# Fitting a minibinder to an anti-sigma factor antagonist

How can a small helical protein cover exposed hydrophobic side chains while also satisfying the charged and polar groups around them? This site on a Bacillaceae anti-sigma factor antagonist poses that problem, mixing leucine, valine and phenylalanine with hydroxyl, acidic and basic groups. All structures and binding effects here are model predictions, and experiments might show otherwise.

Target sequence: MNTKLFDVIHEEQSDRHVIYVKGELDLASAEQFRNIAEPLANDKTKTLVIYLKDLTYIDSTGIGIFVSLLKRRQQLQAPVLIENIPPKIQRLFDLTGVSRFFAAERETTKQKGQKANDERV

Starting binder: SRRLAEFERRLAELVERGEFDPDNVARLVEGFSEDEIIYAMAYTLENASPEQQPMAERIARRLRALIQ

The predicted pose of the binder on its target:
Amino acid sequence: MNTKLFDVIHEEQSDRHVIYVKGELDLASAEQFRNIAEPLANDKTKTLVIYLKDLTYIDSTGIGIFVSLLKRRQQLQAPVLIENIPPKIQRLFDLTGVSRFFAAERETTKQKGQKANDERV
Amino acid sequence: SRRLAEFERRLAELVERGEFDPDNVARLVEGFSEDEIIYAMAYTLENASPEQQPMAERIARRLRALIQ
């Protein structure tokens, strides 16, 4: 029987929590992911950075957890960054509207906190 | 979760009856919260056969418009 190699690796830095999500995020791995990620999402004192480079698959259960984490960061007004999204995962995020949760988060944090790109022309 | 399990069952019935289309699926999600609609979109996309994928994407776009 093949072993699914789902893993979440957490690295804490002074200003951020970094998590690397690897393998398949689905019903079988959802509890493991939630148990690691949910406390980190609740820590508003640090930026939450999620690397998806090695995420190979996500199902509707995983999407649900991901959205709940992003919404928690919005509630806390705490920064979240989603990095290295594989193309198939990005397409799924775009189709389901998940992308707007971290694009809107970035826009609120960045545009409100800095002058618009001063056009200078 | 009971509402989502019922959605999954009714979606399968729509597919079996050849009624897998945006209007019918939009009726299944009447009253769903935003999170439930996002789940429904992802589930629909994940469970569509390769030949059903174009329709599943149309359905997902219709449902996404509900949570604008």

The binder meets the site with helices 3 and 4. Each step changes binder residues in the working design, the best one so far.

## The middle of helix 3

Which way does M41→A, in helix 3, shift affinity? Sharply downward, by prediction, so it is not kept. M41 rests against target T96, whereas the alanine variant has no reliably modelled placement. Lost packing may contribute in this background.

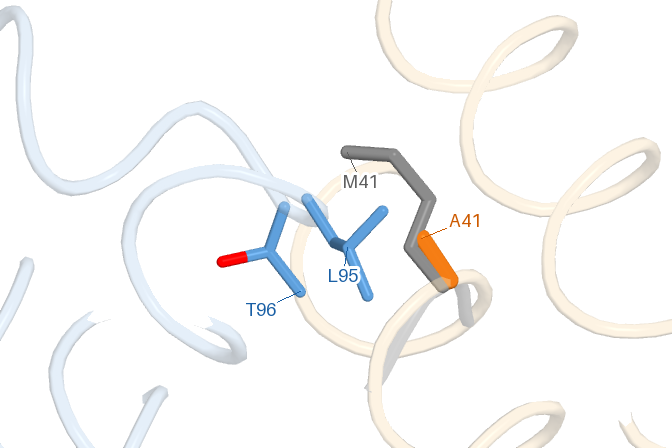
M41→A is overlaid on the earlier pose near target L95 and T96, with the old side chain gray, the new one orange and target residues blue. The close-ups each come from a single predicted structure, whose polar contacts are dashed; the text counts only contacts that most of the models share.

Is it true that A42→N, next door, would impair recognition? Yes, severely in the model. A42 fits against target S60 and I63, and with asparagine no dependable binding arrangement emerges. There may be little room for a larger side chain.

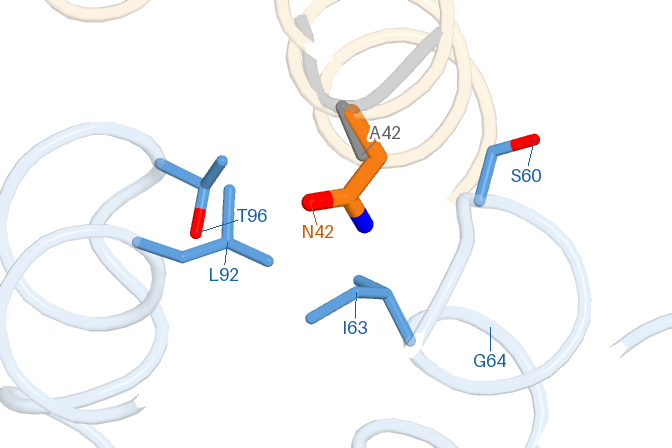
A42→N is overlaid on the earlier pose near target S60, I63 and G64.

## Around target R100, and away in helix 1

Does R64→F, in helix 4, gain or lose affinity? It loses predicted affinity, so arginine stays. R64 hydrogen-bonds to the backbone of target D94 and L95 and touches G97. Phenylalanine lies against target G97 and R100 but cannot donate those bonds, which probably accounts for the loss.

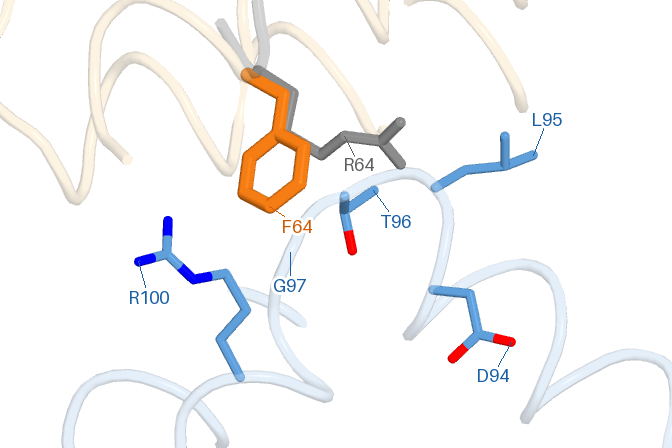
R64→F is shown with target D94, L95, G97 and R100.

In which direction does E34→Q, in helix 3, move affinity? Downward; predicted affinity drops. E34 forms salt bridges with target K71 and R100 and contacts F101, while glutamine makes only a hydrogen bond to K71. Their shapes are similar, so the negative charge seems to matter.

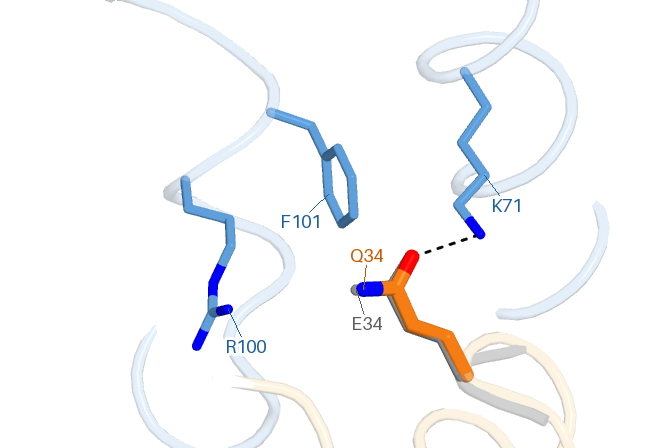
E34→Q is shown with target K71, R100 and F101.

Would V15→L, in helix 1, impair recognition? No, recognition is predicted to improve, and L15 joins the working design. Neither residue touches the target consistently, so the contacts do not explain the gain.

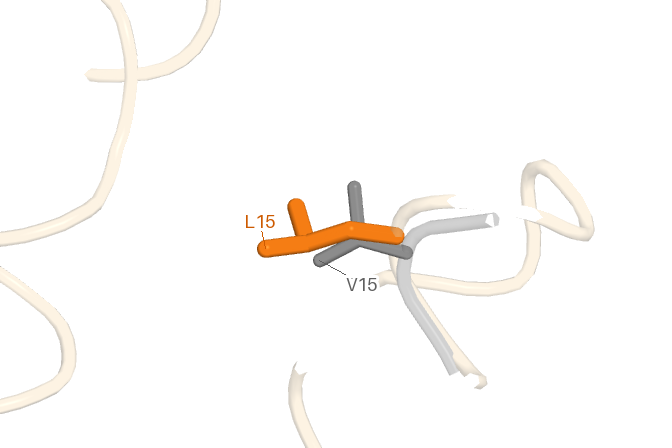
V15→L is shown with no target residue close enough to draw.

## Along helices 3 and 4

Does Y39→K/A42→L/L45→H, all in helix 3, gain or lose affinity? It loses heavily in the prediction. Y39 and A42 meet target S60, A42 also meets I63, and L45 covers target L95. The variant cannot be placed with confidence. Crowding or added polarity could be responsible, but no change is isolated.

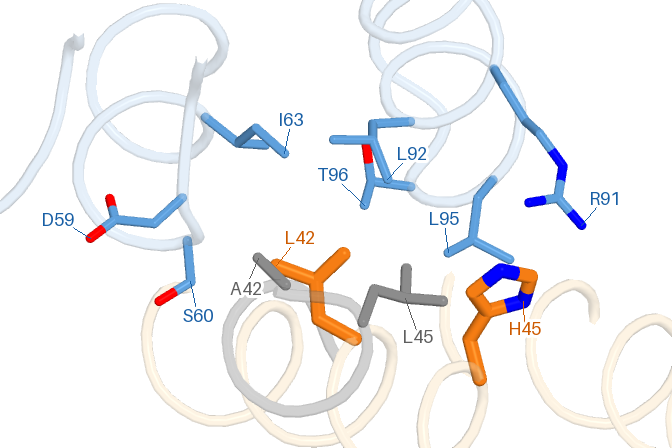
A42→L/L45→H is shown with target S60, I63, L92 and L95.

Where does D35→T/E57→M/R64→A, spanning both helices, send affinity? Far downward, the model predicts. D35 and E57 pair with target K71 and R91 respectively, and R64 bonds to the backbone of target D94. The variant lacks all three charges and finds no convincing fit, though each change's share is unknown.

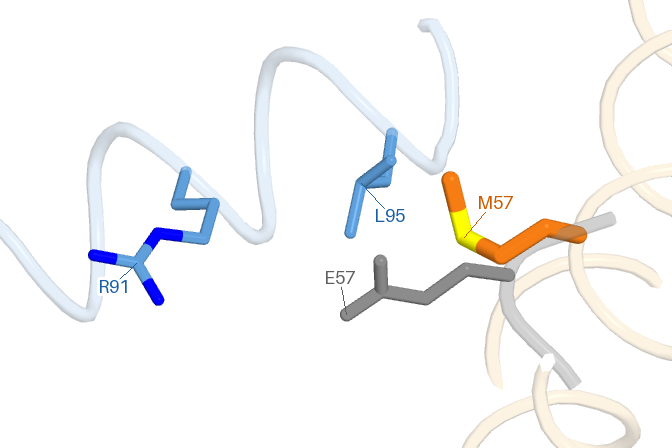
E57→M is shown with target R91 and L95.

Would E46→R/P54→D/I67→L, also spanning both helices, harm recognition? Yes, predicted recognition suffers greatly. E46 hydrogen-bonds to target S60, the I67 backbone bonds to target R100, and P54 has no lasting contact. The variant's placement is too uncertain to read new contacts.

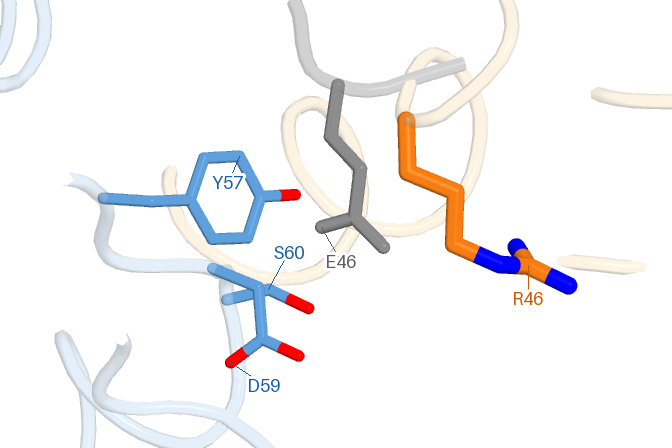
E46→R is overlaid on the earlier pose near target Y57, D59 and S60.

Does E46→R alone, in helix 3, gain or lose affinity? It gains predicted affinity and is carried forward. Glutamate bonds to target S60 but sits near the like-charged D59. Arginine lies along target Y57 and D59 and hydrogen-bonds to the I58 backbone, while binder L45 picks up target L92. Relief of repulsion plausibly helps. The previous step's loss therefore seems to involve one or both companion changes.

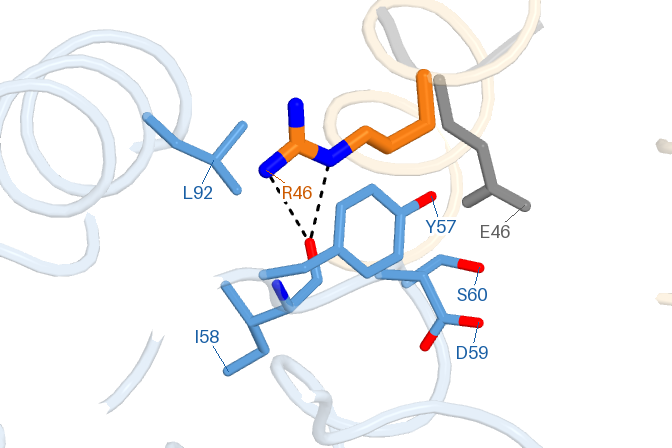
E46→R is shown with target Y57, I58, D59 and L92.

## The target's basic edge

Which way does I67→M, ending helix 4, shift affinity? Neither way; predicted affinity is about the same, and isoleucine stays. I67 has no persistent contact in the working design, and methionine only grazes target T96 and R100, apparently adding little.

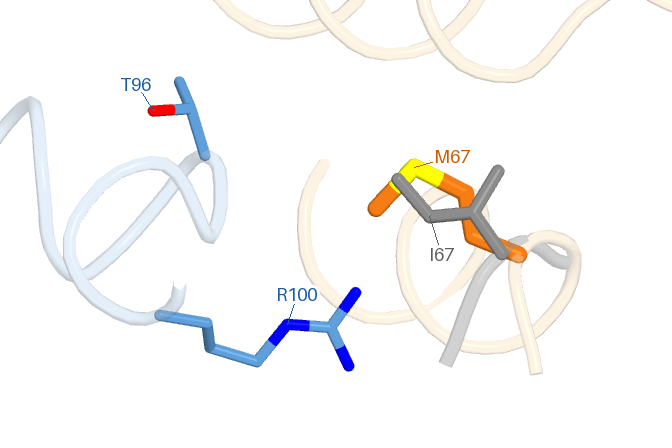
I67→M is shown with target T96 and R100.

Is it true that E34→S would impair recognition? Yes, the predicted loss is large. The salt bridge to target K71 disappears with no stable contact replacing it. Glutamine at least reaches that lysine, which suggests that length counts as well as charge.

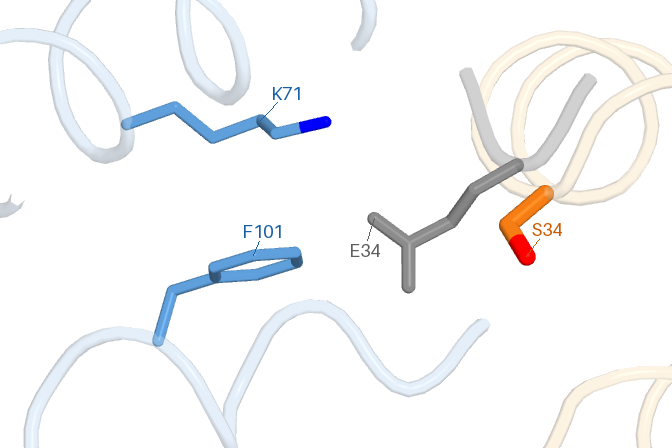
E34→S is shown with target K71 and F101.

## Target S60 and the wider face

Does E34→Y/Y43→S/R46→I, along helix 3, gain or lose affinity? It is expected to lose a great deal. The replaced side chains engage target K71, S60 and the Y57–D59 loop respectively, and the variant has no trustworthy bound arrangement. Any of the changes could contribute.

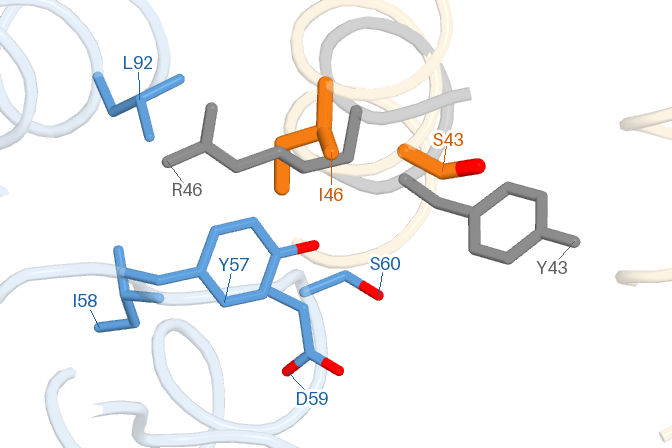
Y43→S/R46→I is shown with target Y57, I58, D59 and S60.

In which direction does E57→L, in helix 4, move affinity? Steeply downward in the model. Leucine preserves the contact with target L95 but gives up the salt bridge to R91, so hydrophobic contact alone appears insufficient here.

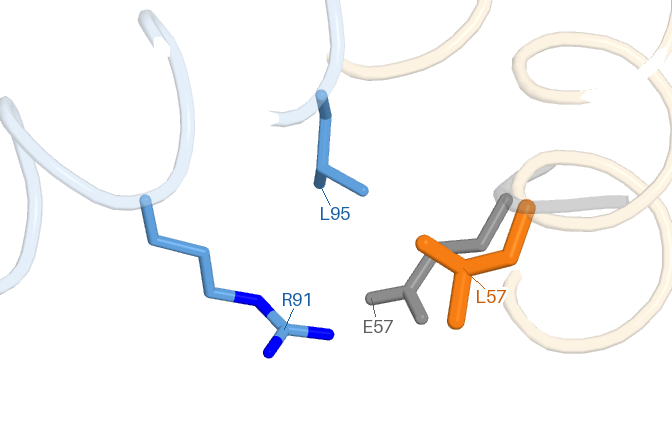
E57→L is shown with target R91 and L95.

Would Y43→Q, in helix 3, weaken recognition? Yes, by a wide predicted margin. Y43 leans on target S60 in the working design, while the glutamine variant cannot be positioned reliably. The ring may supply a broad surface that glutamine lacks, although this contact hardly explains so large an effect.

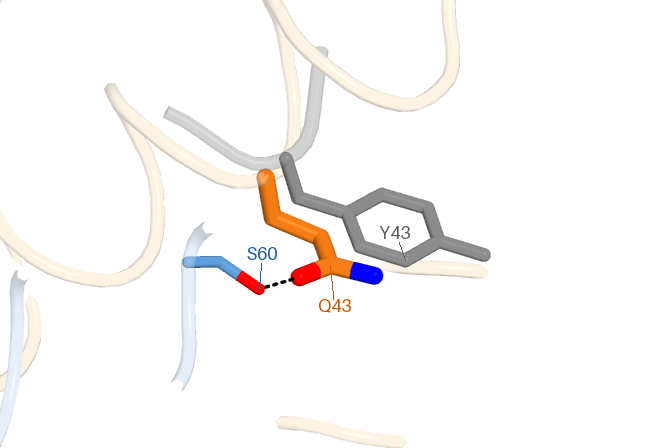
Y43→Q is shown with target S60.

Does A42→D gain or lose affinity? It loses much of its predicted affinity. Aspartate still touches target S60 but no longer I63. Binder I38 trades target F101 for S60 and I63, and binder R64 gains target T96. Binder D35 loses its bridge to target K71, and binder Y43 leaves target S60. A larger, charged group seems to push the helix out of place.

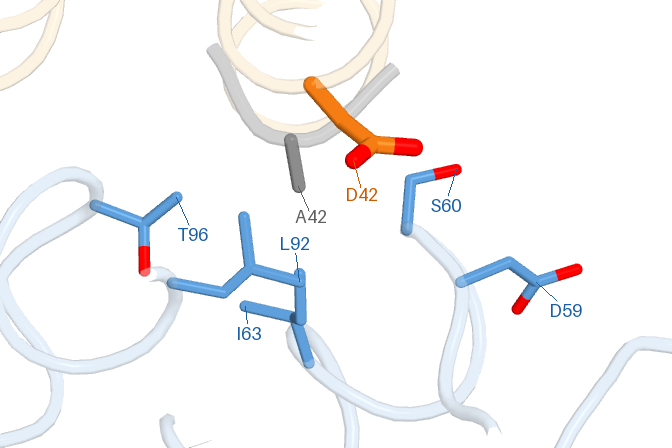
A42→D is shown with target D59, S60 and I63.

## Around target T96 and the binder's loops

Where does D35→G/M41→I/R46→N, in helix 3, send affinity? Sharply downward, by prediction. Glycine only brushes target V67 and K71, losing the salt bridge, while isoleucine maintains contact with target T96. Asparagine touches target D59 but loses Y57 and the I58 backbone bond. The lost polar interactions are plausible causes, though none is isolated.

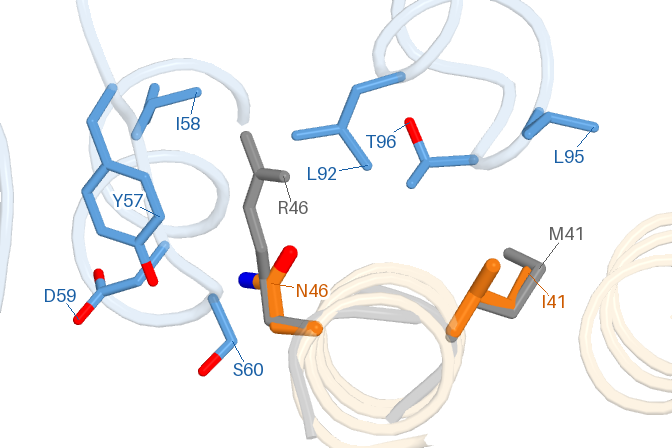
M41→I/R46→N is shown with target Y57, I58, D59 and T96.

Would D21→T/M41→A/Q68→E, in helix 3 and two loop positions, impair recognition? No, predicted recognition improves, and all three changes are kept. Before and after, position 41 touches target T96, position 68 skims target R100, and position 21 has no regular contact. These contacts do not explain the gain. M41→A alone fares much worse in the starting binder, so its effect seems to depend on its companions or on the earlier L15 and R46.

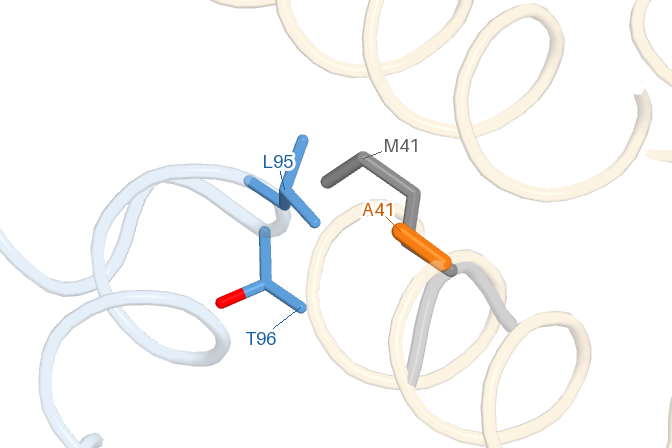
M41→A is shown with target L95 and T96.

## The whole interface

The best design carries V15→L/D21→T/M41→A/E46→R/Q68→E. It is predicted to bind far better than the starting binder, with a confidently modelled interface.

Final binder: SRRLAEFERRLAELLERGEFTPDNVARLVEGFSEDEIIYAAAYTLRNASPEQQPMAERIARRLRALIE

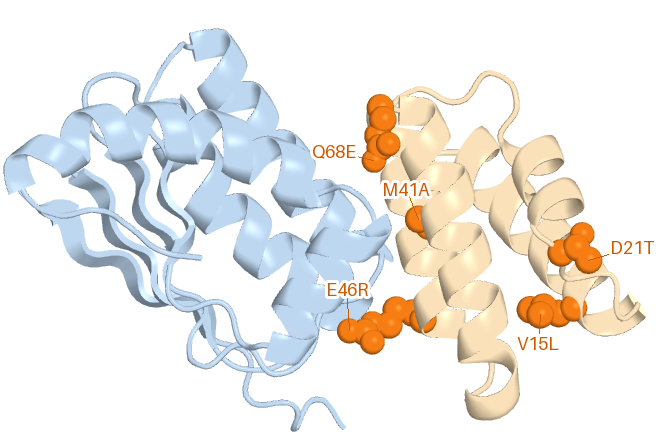
The final complex shows the target in pale blue and the binder in pale orange, with side chains that differ from the start as orange spheres.

The predictions favor a close-fitting center surrounded by matched polar groups. In the center, binder I38 offers hydrophobic surface to target V67 and F101, and binder L45 does the same for target L92 and L95. Beside target S60, the preferred binder residues are a small alanine at 42 and an aromatic tyrosine at 43. Whether alanine suits position 41 depends on the rest of the sequence.

Around that center, the predictions favor acidic binder residues at 34 and 35 facing target K71, with E34 also able to reach target R100, and glutamate at 57 facing target R91. Arginines at binder 46 and 64 supply hydrogen bonds to the target backbone. The models argue against enlarging position 42, neutralizing 34 or 57, removing the hydrogen-bond donor at 64, or leaving an acid at 46 beside target D59.